# Mutations in a minibinder against a Paraclostridium DUF5643 protein

A tryptophan on an exposed strand marks the binding site on the target, a DUF5643 domain-containing protein from an unclassified Paraclostridium. The binder is a 78-residue miniprotein. All structures, and all gains, losses and ties described here, are computed rather than measured.

Target sequence: MNGEWVFEFKTDRKDLELDTKSLKLNQSFELGKDETITLKEYRTNALGPNIIYDRNIHNKDLVSYDIKLLGKDNLGNDVEFYLINANENKGKLTLSNLEENLDKNATELKLVPYAAKQPNTSGKMSDDFKKIGDAFTINLNELK

Starting binder: SQRNLLRLRDRDGKEIANIFFYADGDDARFSFRVGDISFDVDIDGDTARFRAVSPDPPDSEEIAREVAERVFLLLLSQ

In the starting model, the binder's fifth strand pairs with the target strand carrying W5, F7 and F9, and the binder's helix covers these aromatic side chains. The binder's first strand pairs with a second target strand at I84 and A86. Each candidate carries one or more binder mutations made in the best design so far.

1. Once R9H is introduced, the binder is predicted to be neither tighter nor weaker. On the binder's first strand, R9 lies against target Y82 and hydrogen-bonds to the backbone of target L83. Histidine touches target N97 instead, while binder R7 takes over the contact with Y82, which may offset the loss. The starting design is kept.

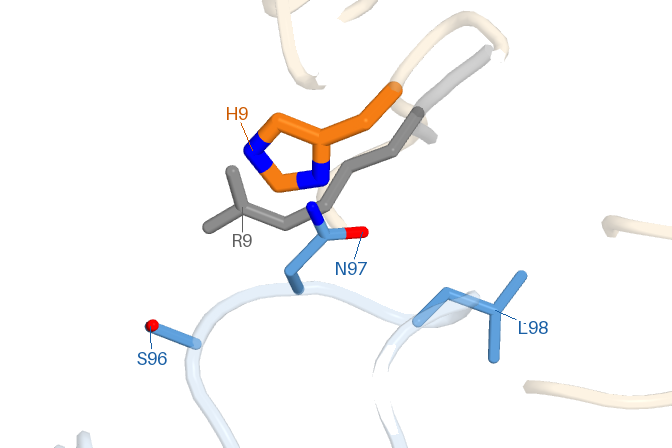
R9H near target S96, N97 and L98, with the old binder laid onto the new pose; in close-ups the old side chain is gray, the new one orange and target residues blue. Here and below, any dashes link polar atoms that lie close in one sampled model; some don't hold up in repeat predictions, and the text doesn't count them.

2. All told, the R7Y/A52F/A64P variant is predicted to bind more weakly. It cannot be placed on the target with confidence, so its contacts are unknown. Binder R7 had formed a salt bridge with target D66, which tyrosine cannot do. Binder A52 had paired with the backbone of target W5, and binder A64 had rested on target F7 from within the helix, where proline is usually disruptive. Any of the three could be responsible, and none is kept.

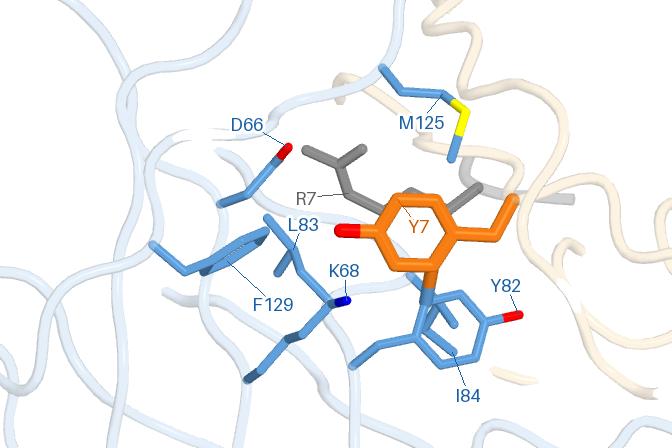
R7Y among target D66, Y82, L83 and I84.

3. The binder with R3K/A48D/F72W should bind less avidly than the best design so far. Again the model gives no reliable arrangement of the complex. Binder R3 had only grazed the target, whereas A48 had paired with the backbone of target F9 and F72 had covered target F9 and K10. A charge or a larger ring near this hydrophobic patch may be hard to accommodate, but the effects are not separated. The candidate is dropped.

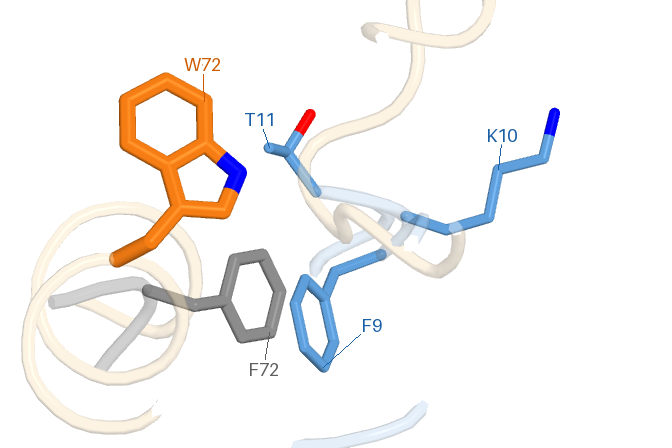
F72W beside target F9, K10 and T11, with the variant laid onto the earlier design's pose.

4. Between the best design so far and the D46H/F72V/L76E variant, the prediction favors neither. In a binder loop, H46 preserves the backbone hydrogen bonds to target T11 and adds another. On the helix, V72 still touches target F9 and trades K10 for T11, while E76 contacts T11 as leucine did. This end of the interface seems to tolerate varied side chains while the backbone pairing survives. The starting design remains in place.

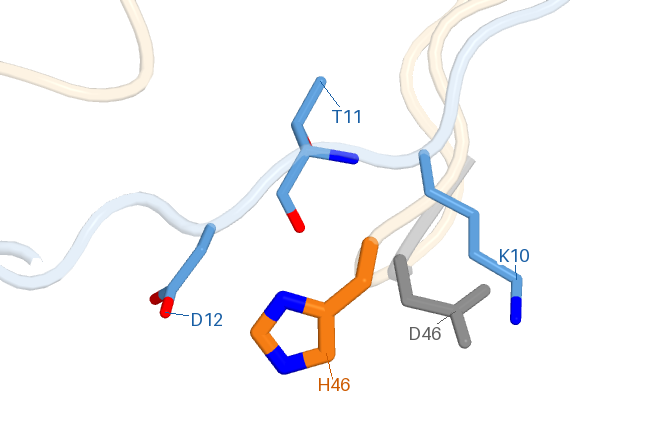
D46H next to target K10, T11 and D12.

5. When S77Y is introduced, predicted binding improves. Binder position 77 lies just past the helix, where serine's contact is a backbone hydrogen bond to target K92. Tyrosine gives up that bond and settles against target L47. Its ring probably buries nonpolar surface that serine is too small to cover. S77Y is carried forward.

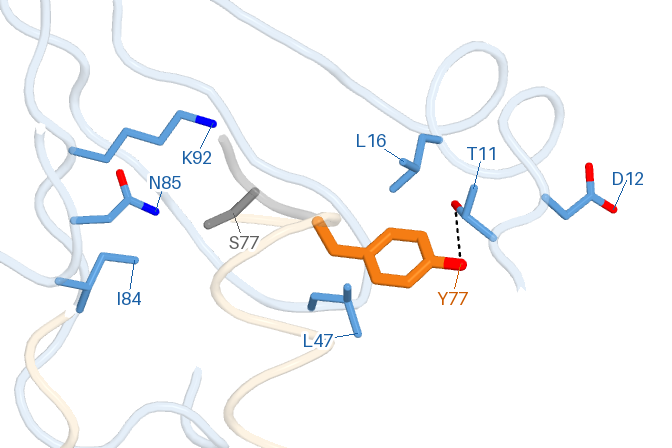
S77Y with surrounding target residues, including L16, L47 and K92.

6. Once L74A is introduced, the binder becomes tighter in the prediction. Binder L74, late in the helix, touches target I84 and L98 and makes a backbone hydrogen bond to target N85. Alanine loses only the L98 contact. Nearby, binder L76 reaches target L47, and binder Y77 gains a hydrogen bond to the L47 backbone and a contact with target N50. Leucine's particular shape may have kept the helix end from seating well. L74A is retained.

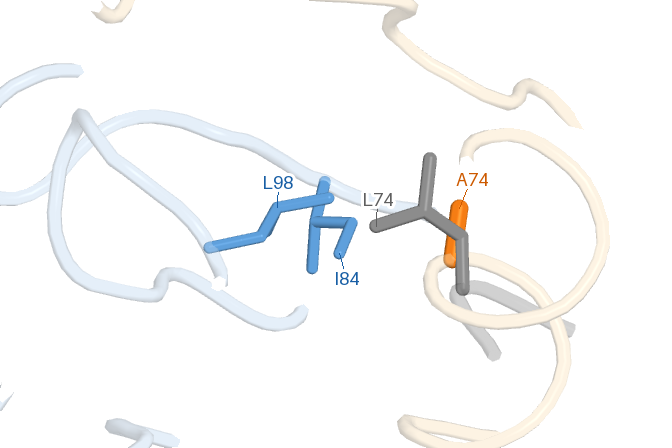
L74A facing target I84 and L98.

7. Overall, the L5F/D46N/L73R variant is predicted to bind no differently. Binder F5 keeps the first strand's backbone pairing with target A86 and adds packing against target V63, L83, N85 and A86. Binder N46 gains a hydrogen bond to target R13. On the helix, however, R73 loses leucine's contact with target L98, and binder R7 no longer packs against target D66 and L83. Gains and losses may cancel, and the mutations are not adopted.

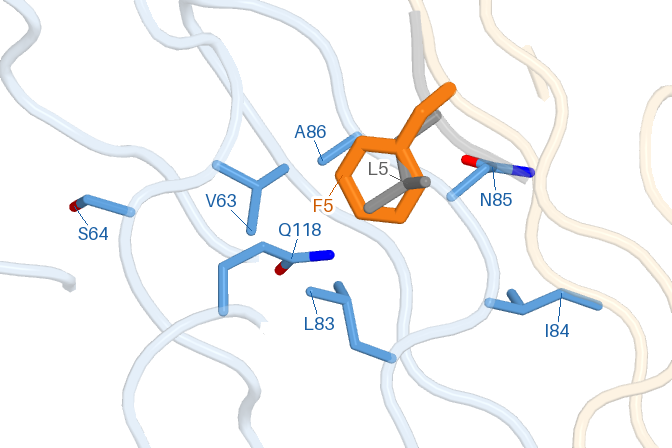
L5F beside target V63, L83, N85 and A86.

8. The binder with L5W/R9V/E61M is expected to bind less avidly than the best design so far. Tryptophan at binder position 5 adds contacts with target L83, A86 and Q118, but V9 cannot make arginine's hydrogen bond to the target L83 backbone. On the helix, M61 touches target W5 and F7 but lacks glutamate's hydrogen bond to W5. The added packing may not repay the lost polar contacts, although no single mutation can be blamed. All three are discarded.

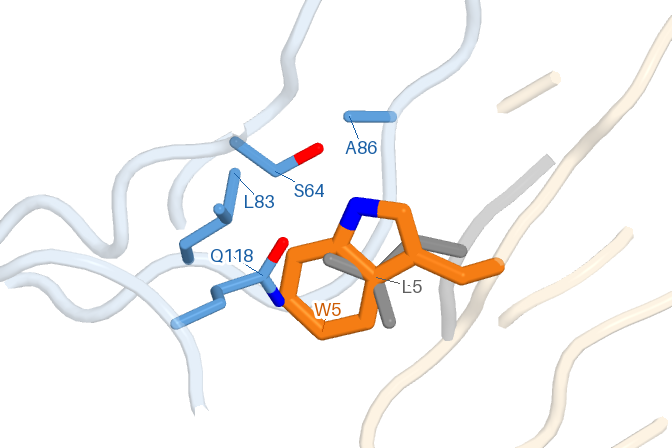
L5W near target L83, A86 and Q118.

9. Of the best design so far and the A52M/E61S/R65H variant, the better predicted binder is the former. Binder M52 keeps its strand pairing and adds packing on target W5 and F7, while H65 on the helix touches target F9 as well as F7. Binder S61 loses the hydrogen bond to target W5. Both candidates that replace E61 lose this bond and fare worse, which suggests that it matters, though each has other mutations. The candidate is set aside.

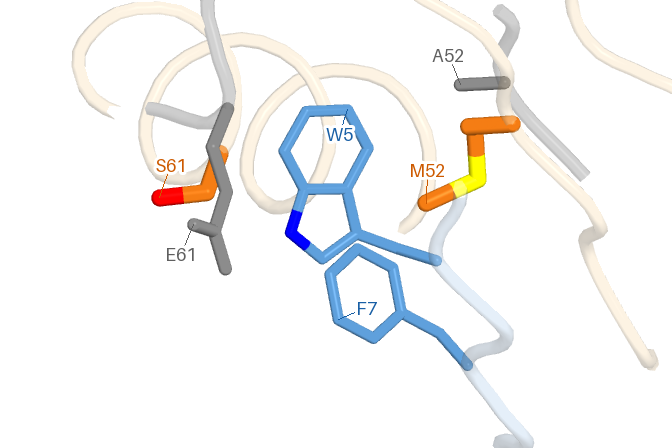
A52M and E61S around target W5 and F7.

10. When S60A is introduced, predicted binding holds steady. Serine and alanine both rest against target W5 from the start of the binder's helix. Serine makes no hydrogen bond to the target here, so its hydroxyl appears dispensable. The best design so far is unchanged.

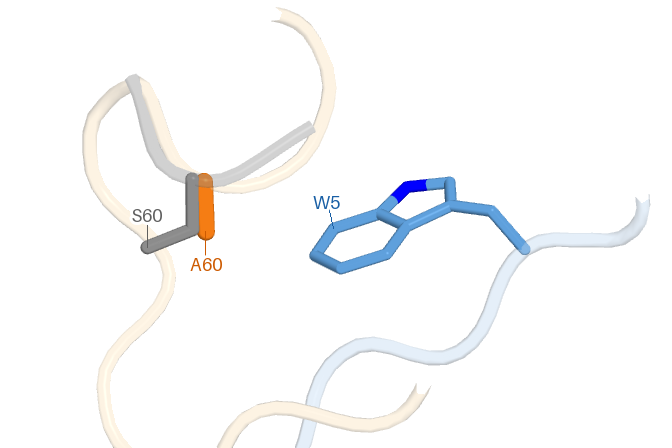
S60A against target W5.

11. Once L5F/F20I/A74I is introduced, the binder is predicted to become much tighter. Binder F5 lays its ring over target L83, N85 and A86. On the second strand, I20 gives up phenylalanine's contacts with target P119 through S122 and makes no lasting replacement. Binder I74 stays against target I84, and its backbone hydrogen bond moves from target N85 to K92. Binder R7 also gains a hydrogen bond to the target L83 backbone as R9 loses its own. Better nonpolar packing on the target strand around I84 may explain the gain, but this comparison cannot apportion it. All three mutations are carried forward.

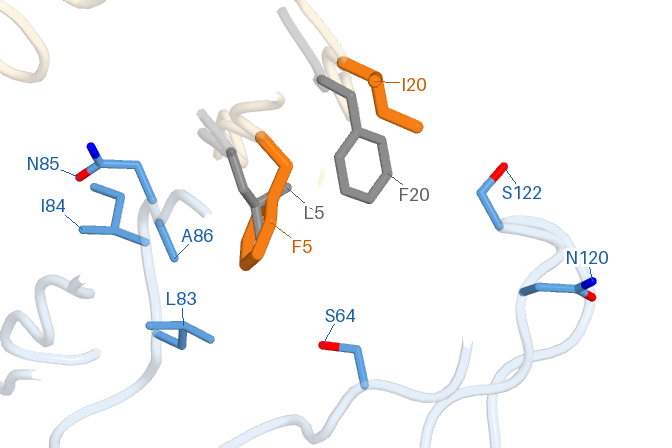
L5F and F20I with target L83, N85, A86, N120 and S122.

12. All told, the E15V variant binds more weakly in the model. Binder E15 sits in a loop with no persistent target contact, and valine only brushes target M125. Elsewhere, binder R11 leaves target E99 and binder I74 loses its hydrogen bond to target K92, though the helix gains some packing. Contacts at the mutated position do not explain the decline. E15 is kept.

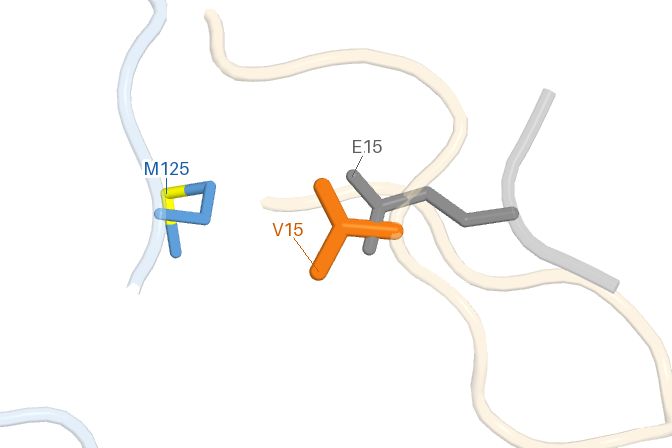
E15V near target M125.

13. The binder with Q2E/D46N/L73R should bind less avidly than the best design so far. Binder Q2, on the first strand, hydrogen-bonds to target N87. Glutamate bonds to target N89 instead and brings its negative charge close to target E88, a plausible source of repulsion. Binder N46 again bonds to target R13, and R73 touches target L47 as leucine did. Binder Y77 loses a hydrogen bond to target D19. D46N and L73R were part of the neutral candidate 7, which casts suspicion on Q2E without isolating it. None is adopted.

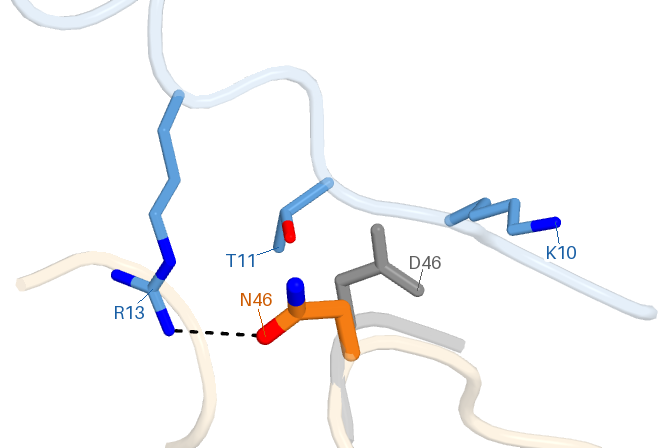
D46N beside target K10, T11 and R13.

14. Of the best design so far and the A68S/L73R/I74A variant, the former is by far the better predicted binder. All three mutations lie on the binder's helix. S68 places a polar hydroxyl against target F7 and F9, R73 largely gives up leucine's packing on target L47, and A74 offers less surface to target I84. The hydrogen bonds from binder R7 to target L83 and from binder Y77 to target D19 also disappear. The helix face probably becomes too poor a match for these nonpolar residues, and the candidate is rejected.

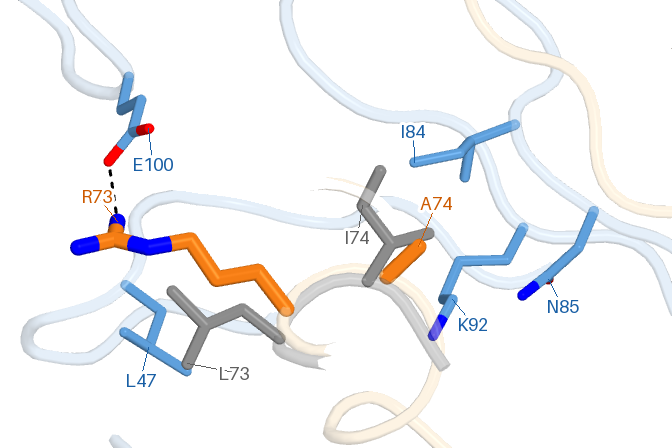
I74A and L73R near target L47, I84, K92 and E100.

15. When L6I is introduced, predicted binding declines sharply. On the binder's first strand, L6 packs against target N85, whereas isoleucine makes only glancing contact with target I84 and N85. Neighboring binder R7 loses its hydrogen bond to the target L83 backbone, and binder Y77 its bond to target D19. Moving the branch closer to the backbone may disturb the fit of the paired strands, although the contacts only partly account for so large an effect. L6 stays.

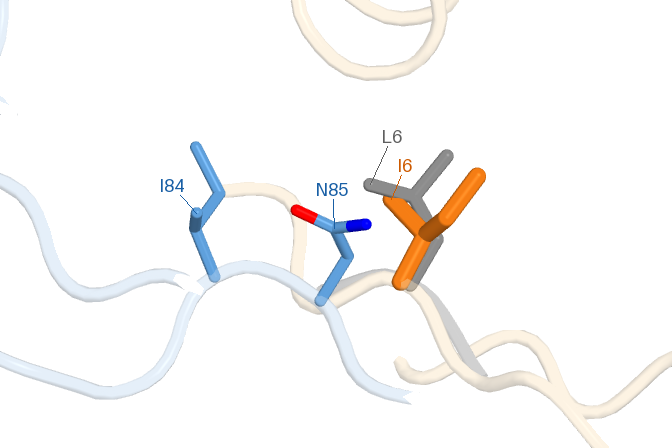
L6I next to target I84 and N85.

16. Once I74A is introduced alone, the binder is predicted to become weaker. Alanine still touches target I84 and makes backbone hydrogen bonds to target N85 and K92. However, binder L73 leaves target L47, and binder R7 and Y77 lose their bonds to target L83 and D19. Alanine outperforms leucine in candidate 6 but trails isoleucine here, so shape probably matters more than size, with the caveat that the backgrounds differ. The decline is smaller than in candidate 14, suggesting that A68S, L73R or both add a cost there. I74 is retained.

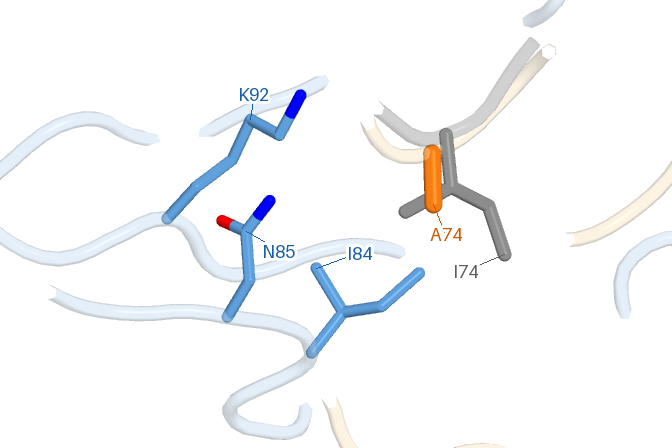
I74A with target I84, N85 and K92.

17. Taken as a whole, the N4Q variant is predicted to bind more weakly. On the binder's first strand, both amides make only marginal contact with target A86 and N87. Binder L6 loses its packing on target N85, and binder Y77 its hydrogen bond to target D19. Any effect seems indirect, since the contacts at position 4 do not explain it. N4 is kept.

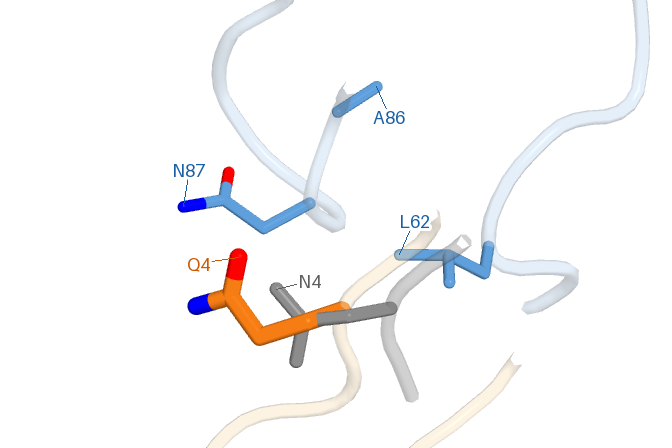
N4Q near target L62, A86 and N87.

The best design overall is candidate 11, which differs from the start by L5F/F20I/L74I/S77Y. It is predicted to bind far better than the starting design, and its interface is modelled with confidence.

Final binder: SQRNFLRLRDRDGKEIANIIFYADGDDARFSFRVGDISFDVDIDGDTARFRAVSPDPPDSEEIAREVAERVFLILLYQ

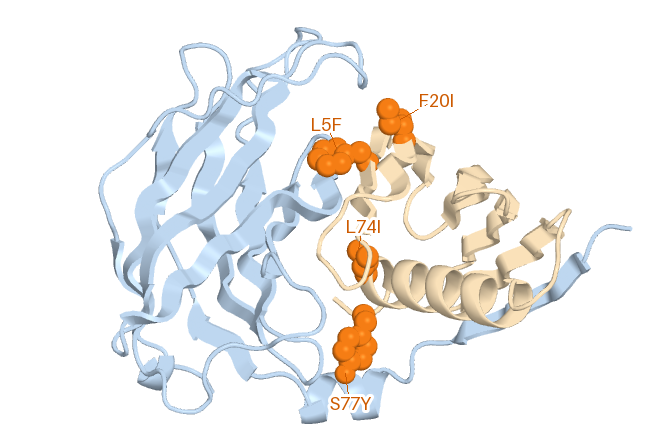
The whole final complex, with the target in pale blue, the binder in pale orange and the side chains that differ from the start as orange spheres.

The predictions favor a binder that pairs with both exposed target strands. Binder positions 46, 48, 50, 52 and 54 supply backbone hydrogen bonds along target G3 to T11, and positions 5 and 7 do so at target A86 and I84. Target W5, F7 and F9 are covered by binder F50 and the helix. The favored design has small residues at 60, 64 and 68 and a glutamate at 61 that hydrogen-bonds to target W5.

Around the second target strand, the models favor leucine at binder position 6 and isoleucine at 74, each supported by a single mutation. Phenylalanine at 5 and a salt bridge from binder R7 to target D66 accompany them, though their separate contributions are untested. Tyrosine at binder position 77 is favored for covering target L16 and L47 and bonding to target D19. Binder positions 9, 46, 60, 72 and 76 show some tolerance.

The predictions argue against L6I most strongly, and also against I74A, E15V and N4Q, so even residues with little target contact deserve care. On weaker evidence from combined mutations, they disfavor proline in the helix, new polar or charged groups near target F7 and F9, replacement of binder E61, and an acidic side chain beside target E88.